The target is a SipL SPOCS domain-containing protein from Lymphocystivirus: MIVTEIIHLKPCDMINSFNQVCLDHLRSLRVNKIYKPAGYITDVTHIISISSVICEGTKLSVEISYEINAIKPCDLIDSYSISKLLESGIFVQLEYAHILIIGGILNDEKYVFECCKFSFYDQINFKPLAFRLKKYKGNYIYAIVANHVCKQV

The starting binder is a nanobody: QVQLQESGGGLVQAGGSLRLSCAASGRTISNFTMGWYRQAPGKERELVATIDSDGETDYADSVRGRFTIARDNAKNTVYLQMNSLNPEDTAVYYCNADEDTDDVFADNEYWGQGTQVTVSS

Predicted complex (target, then binder):
Amino acid sequence: MIVTEIIHLKPCDMINSFNQVCLDHLRSLRVNKIYKPAGYITDVTHIISISSVICEGTKLSVEISYEINAIKPCDLIDSYSISKLLESGIFVQLEYAHILIIGGILNDEKYVFECCKFSFYDQINFKPLAFRLKKYKGNYIYAIVANHVCKQV
Amino acid sequence: QVQLQESGGGLVQAGGSLRLSCAASGRTISNFTMGWYRQAPGKERELVATIDSDGETDYADSVRGRFTIARDNAKNTVYLQMNSLNPEDTAVYYCNADEDTDDVFADNEYWGQGTQVTVSS
């Protein structure tokens, strides 16, 4: 995935090659965080192009296009460990997402659907229905409401 | 728990400027993402700008470069500076507060009653 933005650098950051300085800055700024245009960024792999560099006093404004790896809610197709069983649903907590899986009933410390029951630490598959960005403990996360997905043989 | 009161709306000519204010009461806004939304007659409410608890801002493409959102946690107030206004900016503007919380599925979102902005040609 390609991202384009303007970043700001200080002249004293020019210890390395300009390309490497930009890459290190982007990794510090974006990796392990949700960036709204792109999703949850796991890596900044390389710079594609630098289209402008403008000096503004003691700061450089750099327009840069770069390649990333990112996760979006639609990419959550694997099975995940259940974090909590709530009256409102099954809760799965990831570093970048809180998922509430709905459509069952909490009964005797198990969450029950028509075809299956789930306990704490079980693995579950789900399909996202809706999501939004929320601030959680100083960081953005995806708050996802999802349906249970039955396993196929 | 949080009450939001917008002010600063009114009639302005195209090319003019207005500054909207949103005063919060009941609780401090320091742990909230604050936002401005607008709704023109016959249209759905749309996001205009947000400012999170760290001060990072985001803008709708239609207002980027013309509008500036700012927060003053000491005054428990959020502002929207609107420059280079055009008739398409005519709408009721609403303040929104969305709390950073341990339960992201809880409904901890609050709205003001809105302030009218009218831009004449």
């Amino acid at each position: 995935m390609i991202v384009t933005e303007i970043i700001h650098l200080k002249p004293c950051d020019m210890i390395n090659s300009f390309n490497q300085v930009c890459l290190d800055h982007l990794r510090s700024l974006r990796v392990n965080k949700i960036y709204k245009p792109a999703g949850y960024i796991t890596d900044v792999t390389h710079i594609i192009s630098i289209s402008s560099v403008i000096c503004e006093g003691t700061k450089l404004s750099v327009e840069i296009s770069y390649e990333i790896n990112a996760i979006k809610p639609c990419d959550l197709i694997d099975s995940y460990s259940i974090s909590k069983l709530l009256e409102s649903g099954i809760f799965v907590q990831l570093e970048y997402a809180h998922i509430l899986i709905i459509g069952g009933i909490l009964n005797d410390e198990k969450y029950v659907f028509e075809c299956c029951k789930f306990s704490f630490y079980d693995q579950i598959n789900f399909k996202p229905l809706a999501f939004r960005l929320k601030k959680y403990k100083g960081n953005y996360i995806y708050a996802i409401v999802a349906n249970h997905v039955c396993k196929q043989v | 728990q949080v009450q939001l009161q917008e002010s600063g709306g009114g009639l302005v000519q195209a090319g003019g400027s207005l500054r909207l204010s949103c005063a919060a009461s009941g609780r401090t806004i320091s742990n909230f993402t604050m936002g401005w939304y607008r709704q023109a007659p016959g249209k759905e409410r749309e996001l205009v700008a947000t400012i999170d608890s760290d001060g990072e801002t985001d803008y709708a493409d239609s207002v980027r470069g013309r509008f500036t959102i700012a927060r003053d946690n000491a005054k428990n107030t959020v502002y929207l500076q609107m420059n280079s206004l055009n008739p398409e900016d005519t709408a009721v503007y609403y303040c929104n507060a969305d709390e950073d919380t341990d339960d992201v599925f809880a409904d901890n979102e609050y709205w003001g009653q809105g302030t009218q902005v009218t831009v004449s040609s």

The site lies mostly on the target's strands. Phe91, Ile99, Leu100, Ala143, Ile144 and Val145 offer a nonpolar surface, while the stretch from Arg132 to Tyr140 is rich in basic side chains. The nanobody, numbered sequentially along its chain, approaches mainly through its CDR2 and CDR3 loops. All structures and binding effects described here come from computation rather than measurement. Each round is compared with the reference, the best design up to that point.

Round 1 changes threonine 33 to valine in CDR1, where the threonine only grazes the target's Tyr140. Predicted binding is essentially unchanged. The valine rests against target Lys135, and binder Asp100 gains hydrogen bonds to the backbone of Lys137 and Gly138, but these bring no clear advantage. Threonine stays.

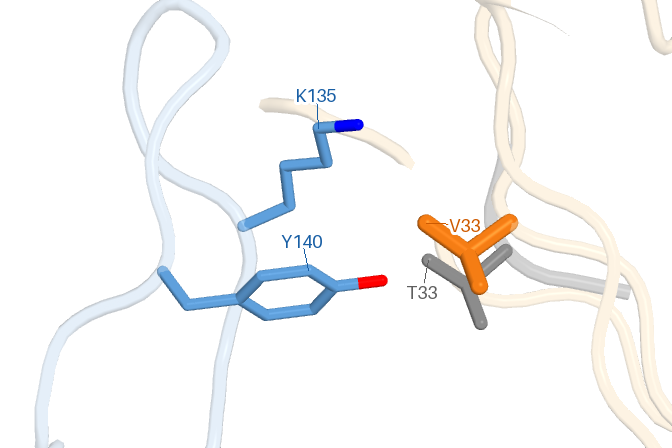
Threonine 33 to valine beside Lys135 and Tyr140, with the old side chain gray, the new one orange and target residues blue. These views use one predicted model apiece and draw its polar contacts as dashes; some don't hold up in repeat predictions, and the text doesn't count them.

Round 2 takes threonine 101 to tyrosine. This CDR3 residue lightly brushes the target's Lys135 and Tyr136. The change is predicted to weaken binding, and the variant has no reliable placement on the target. A large ring may not fit here, or the loop may depend on threonine's branched shape.

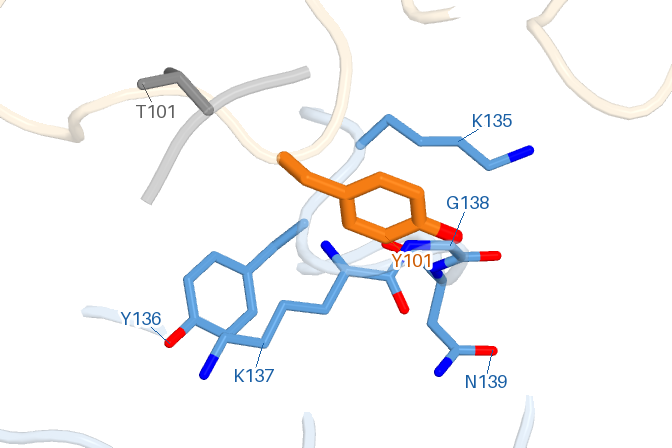
Threonine 101 to tyrosine, overlaid on the reference pose, with target residues Lys135 to Asn139.

In round 3, the change is valine 104 to isoleucine, at a CDR3 position nestled among the target's His98, Lys134, Tyr136, Ile141 and Ala143. Weaker binding is predicted, with no convincing arrangement of the complex. Isoleucine adds just one carbon, which suggests that valine already fills the available space.

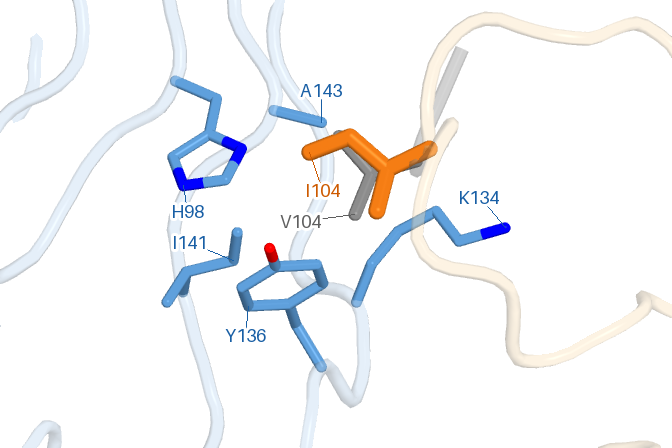
Valine 104 to isoleucine among target His98, Lys134, Tyr136, Ile141 and Ala143.

Round 4 changes aspartate 100 to glutamine in CDR3, where the aspartate lies against the target's Lys135. This is predicted to weaken binding, and the binder's position becomes uncertain. The neutral amide gives up a negative charge that probably suits this lysine-rich stretch.

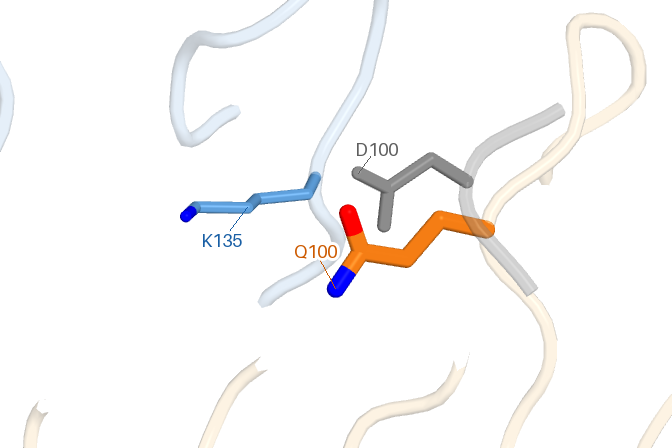
Aspartate 100 to glutamine next to target Lys135.

Round 5 turns to CDR2 with aspartate 52 to tyrosine. The aspartate sits against the target's Lys135 and Tyr140, forming a salt bridge with the first and a hydrogen bond with the second. The prediction is for weaker binding, and no dependable pose emerges. Tyrosine cannot form the salt bridge, and its hydroxyl probably reaches too far to reproduce the hydrogen bond.

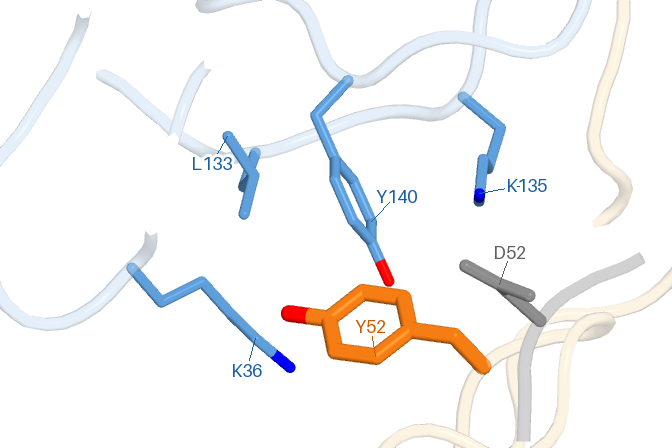
Aspartate 52 to tyrosine with target Lys36, Leu133, Lys135 and Tyr140.

Round 6 tries aspartate 52 to methionine, replacing the same partner of Lys135 and Tyr140. Binding is again predicted to weaken, with the pose unresolved. Since a flexible nonpolar chain also fares poorly, the lost carboxylate is a likelier explanation than ring bulk alone.

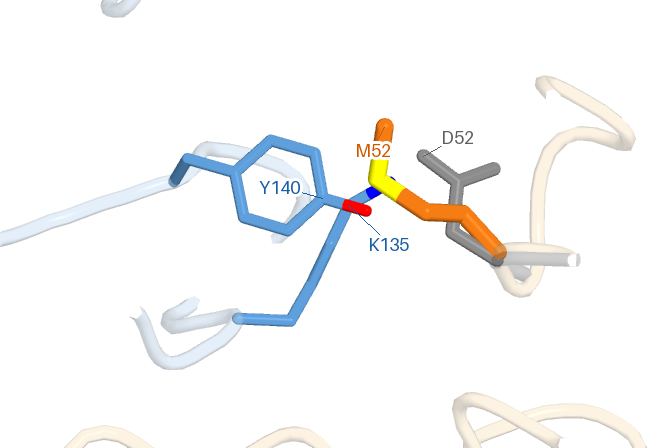
Aspartate 52 to methionine, overlaid on the reference pose, with target Lys135 and Tyr140.

Round 7 combines aspartate 52 to arginine, aspartate 100 to arginine and phenylalanine 105 to tyrosine. Both aspartates adjoin the target's Lys135, while the CDR3 phenylalanine lies against its Phe91, His98, Ile99, Leu100, Ala143, Ile144 and Val145. Together the changes are predicted to weaken binding, and the variant cannot be placed with confidence. The arginines could repel Lys135, and the hydroxyl could be costly to bury, but their effects cannot be separated.

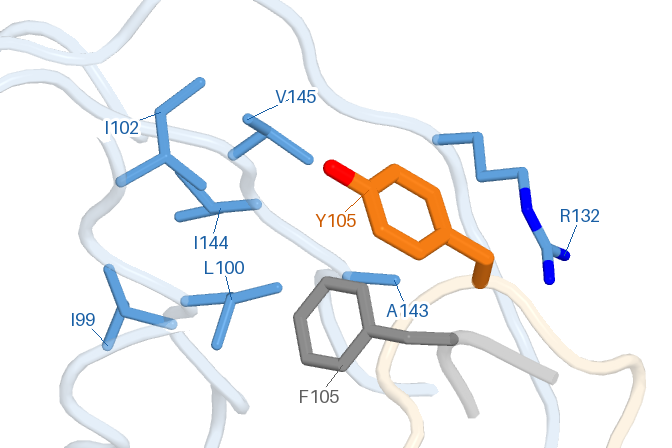
Phenylalanine 105 to tyrosine among target Ile99, Leu100, Ile102, Arg132, Ala143, Ile144 and Val145.

Round 8 changes aspartate 100 to glycine, removing the side chain that meets the target's Lys135. Predicted binding falls, and the complex has no well-defined geometry. Glycine forfeits both charge and contact, and may also loosen the loop.

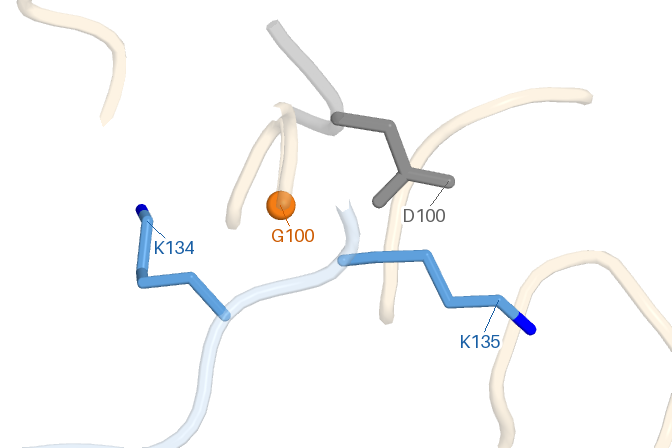
Aspartate 100 to glycine, overlaid on the reference pose, with target Lys134 and Lys135.

In round 9, that contact with Lys135 is altered by aspartate 100 to tryptophan. This too is predicted to weaken binding, leaving no trustworthy pose. Small, medium and large neutral residues have all fared worse than aspartate, which points to charge as the missing property.

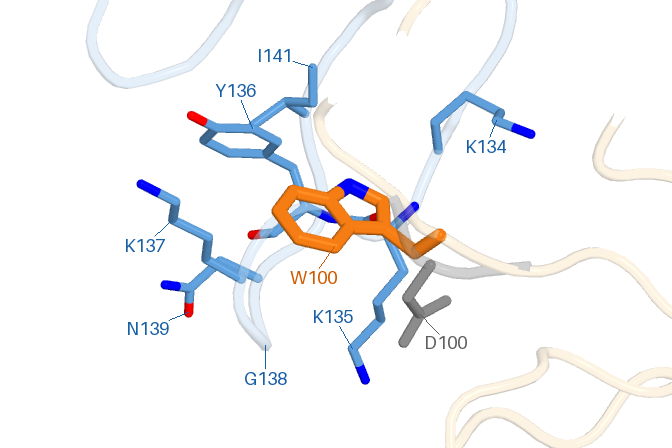
Aspartate 100 to tryptophan, overlaid on the reference pose, with target Lys134 to Asn139 and Ile141.

Round 10 makes the change threonine 50 to serine, at a CDR2 position in faint contact with the target's Lys36. It leaves predicted binding about level. Serine keeps the faint contact, while binder Asp98 gains a salt bridge to Arg132 and Glu99 a backbone hydrogen bond to Lys134. The threonine's methyl group seems to matter little, and the starting design remains the reference.

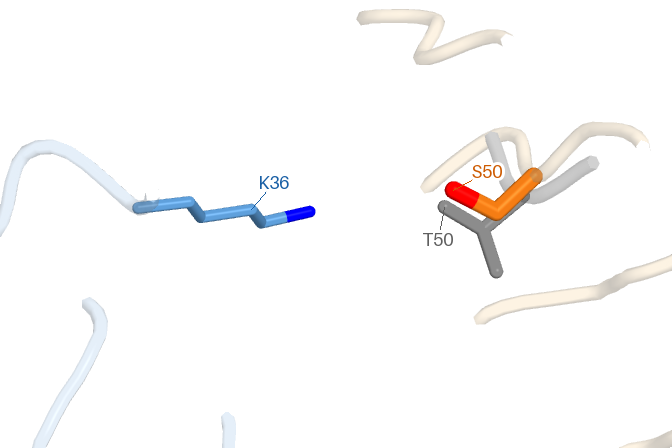
Threonine 50 to serine near target Lys36.

Round 11 changes asparagine 108 to serine in CDR3, where the asparagine has no lasting contact with the target. The change is predicted to strengthen binding. Serine forms a hydrogen bond to target Lys134, and the backbone of binder Glu99 bonds to the same residue. That backbone bond also appeared in round 10 without benefit, so the short, well-placed hydroxyl is the likelier source of the gain. This design becomes the reference.

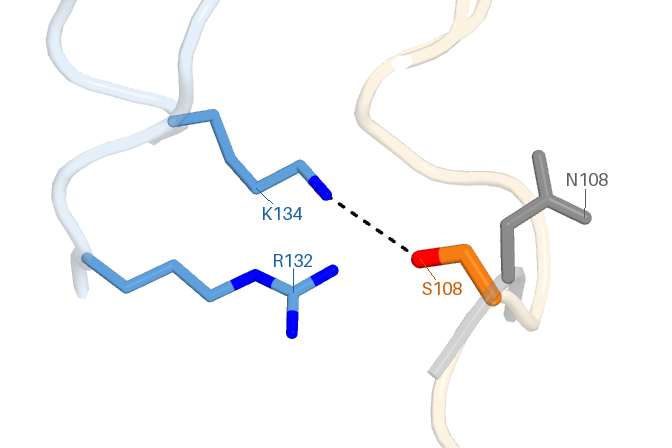
Asparagine 108 to serine with target Arg132 and Lys134.

Round 12 introduces serine 53 to tryptophan in CDR2, where the serine just reaches the target's Lys135. Binding is predicted to weaken sharply, and no credible pose is found. With the surrounding residues as they are, the large ring may be hard to accommodate.

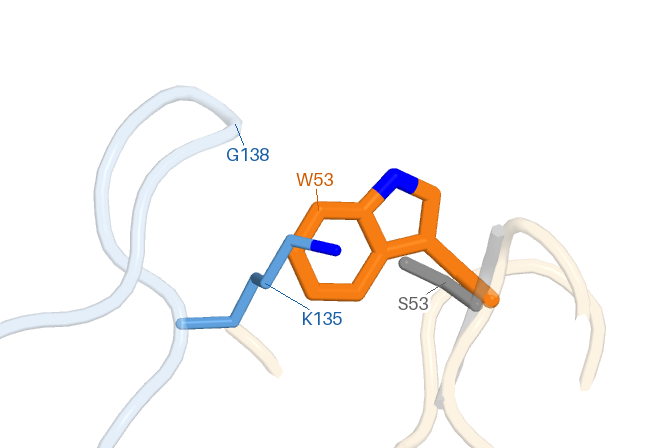
Serine 53 to tryptophan, overlaid on the reference pose, with target Lys135 and Gly138.

Round 13 joins serine 53 to tryptophan with threonine 57 to isoleucine and aspartate 100 to glutamate. Ser53 skims the target's Lys135, Asp100 lies against it, and Thr57 in CDR2 makes no persistent contact. The combination is predicted to strengthen binding and becomes the reference.

Trp53 now rests on the target's Lys135, Asn139 and Tyr140, while Ile57 still has no steady partner. Glu100 lies along Lys135 and Lys137, forms a salt bridge with Lys135, and hydrogen bonds to the backbone of Lys137 and Gly138. Binder Asn31 and Thr101 gain backbone hydrogen bonds with Lys135, and Glu56 pairs with target Arg30. In exchange, Asp52 and Asp54 lose their salt bridges to Lys135, and Glu99 loses its backbone bond to Lys134. The longer acid may reorganize the contacts around Lys135 so that the tryptophan fits. No single change can be credited, but the tryptophan's effect evidently depends on its company.

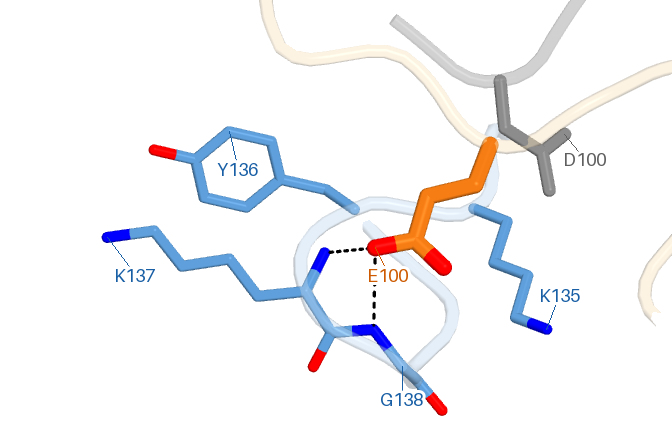
Aspartate 100 to glutamate with target Lys135, Tyr136, Lys137 and Gly138.

Round 14 changes valine 104 to methionine, where the valine now contacts the target's His98, Lys134, Tyr136 and Ala143. A large loss of binding is predicted, and the placement of the binder is unclear. As with isoleucine, the longer chain probably overfills a snug space.

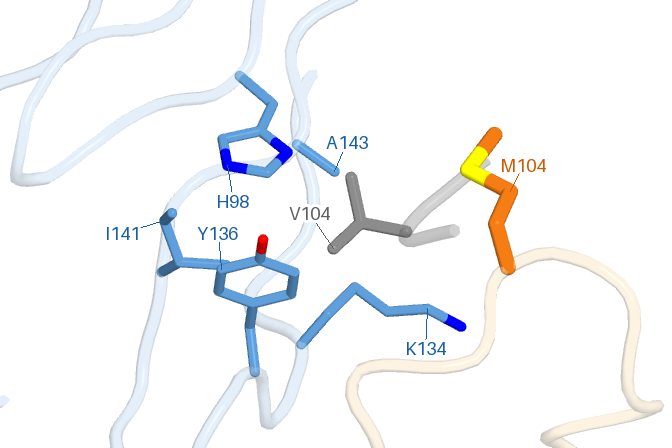
Valine 104 to methionine, overlaid on the reference pose, with target His98, Lys134, Tyr136, Ile141 and Ala143.

Round 15 takes serine 108 to methionine, replacing the hydroxyl that bonds to the target's Lys134. This is predicted to weaken binding greatly, and the variant settles into no clear pose. Methionine is a poor partner for a lysine's charged tip, and its length may crowd the spot.

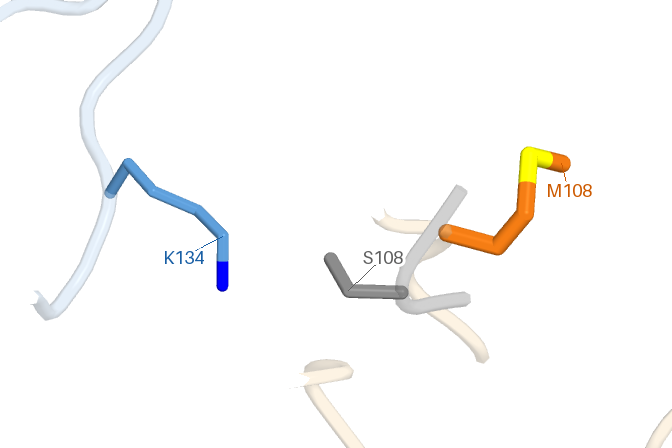
Serine 108 to methionine beside target Lys134.

Round 16 revisits threonine 33 to valine, with the threonine still only grazing the target's Tyr140. This time the change is predicted to strengthen binding, and it is carried forward. Valine packs against Tyr140, offering the ring a methyl group in place of a hydroxyl. The same change was neutral in round 1, so the intervening changes, perhaps through Trp53 touching the same tyrosine, seem to have made this nonpolar contact worthwhile.

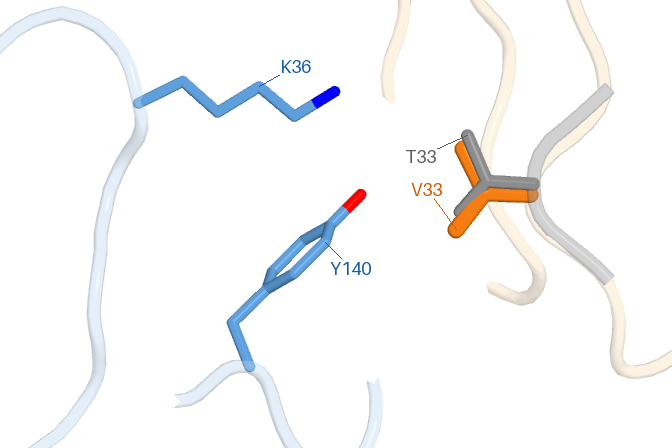
Threonine 33 to valine with target Lys36 and Tyr140.

Round 17 brings together aspartate 102 to glutamate, serine 108 to tyrosine and glutamate 109 to aspartate, all in CDR3. Asp102 brushes the target's Tyr136, Ser108 bonds to Lys134, and Glu109 forms a salt bridge with Arg132. The set is predicted to weaken binding markedly. Glu102 remains a marginal contact, Tyr108 finds no steady partner, and Asp109 pairs with Lys134 instead. Binder Asp107 takes up Arg132, Glu100 bridges to Lys135, and Val104 reaches Ile141, yet these gains do not compensate. Losing the serine is a plausible cause, given round 15, although the changes are not separated here.

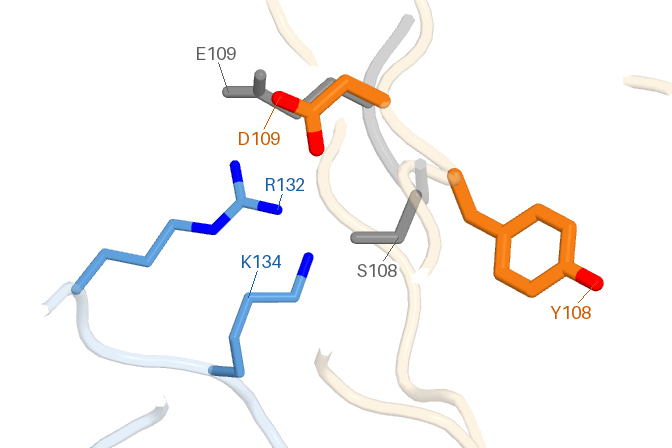
Glutamate 109 to aspartate and serine 108 to tyrosine with target Arg132 and Lys134.

Round 18 changes aspartate 102 to tryptophan, at that glancing contact with the target's Tyr136. Much weaker binding is predicted, with no secure pose. So slight a contact does not explain the loss, though the aspartate may help shape the loop or complement the target's positive charge.

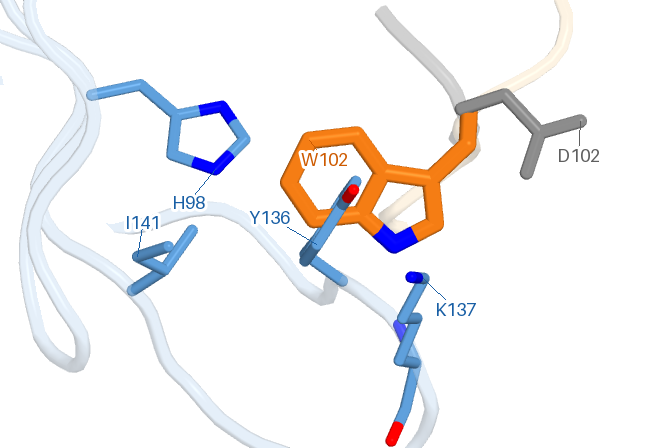
Aspartate 102 to tryptophan, overlaid on the reference pose, with target His98, Tyr136, Lys137 and Ile141.

The best design is the one from round 16, carrying Val33, Trp53, Ile57, Glu100 and Ser108. It is predicted to bind far more strongly than the start, and its modelled interface is moderately confident.

Its sequence is: QVQLQESGGGLVQAGGSLRLSCAASGRTISNFVMGWYRQAPGKERELVATIDWDGEIDYADSVRGRFTIARDNAKNTVYLQMNSLNPEDTAVYYCNADEETDDVFADSEYWGQGTQVTVSS

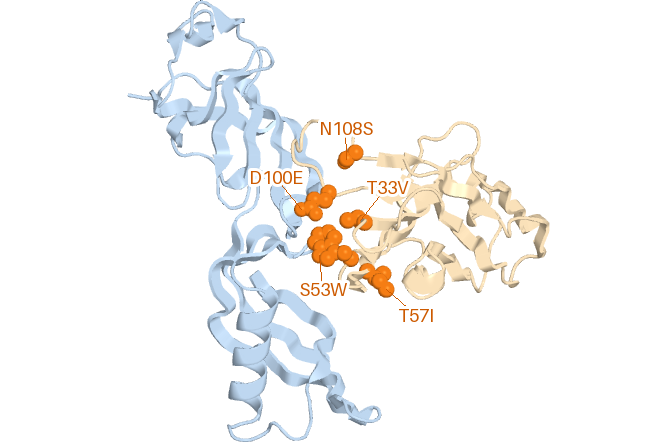
The final complex, with the target pale blue, the binder pale orange and side chains that differ from the start as orange spheres.

The predictions favor a binder that pairs a closely fitted nonpolar anchor with acidic and small polar groups. Phe105 covers the target's nonpolar surface around Phe91, Leu100 and Val145, although it was never varied alone. Beside it, position 104 favors compact valine over longer chains. Around the target's Tyr140, the preferred arrangement is a hydrogen-bonding aspartate at 52, with valine at 33 and tryptophan at 53, both of which are favored only alongside other changes.

Along the basic stretch, position 100 favors an acid, with glutamate reaching the backbone of Lys137 and Gly138 in the best design. Position 108 favors a small hydroxyl for Lys134. Binder Asp98 pairs with Arg132 and Lys134, Glu109 with Arg132, and Glu56 with Arg30, while Thr50 bonds to Lys36 and the backbones of Asn31 and Thr101 engage Lys135. The predictions argue against removing the negative charge at 52 or 100, enlarging 104 or 108, and placing large rings at 101 or 102, where a light contact need not mean spare room.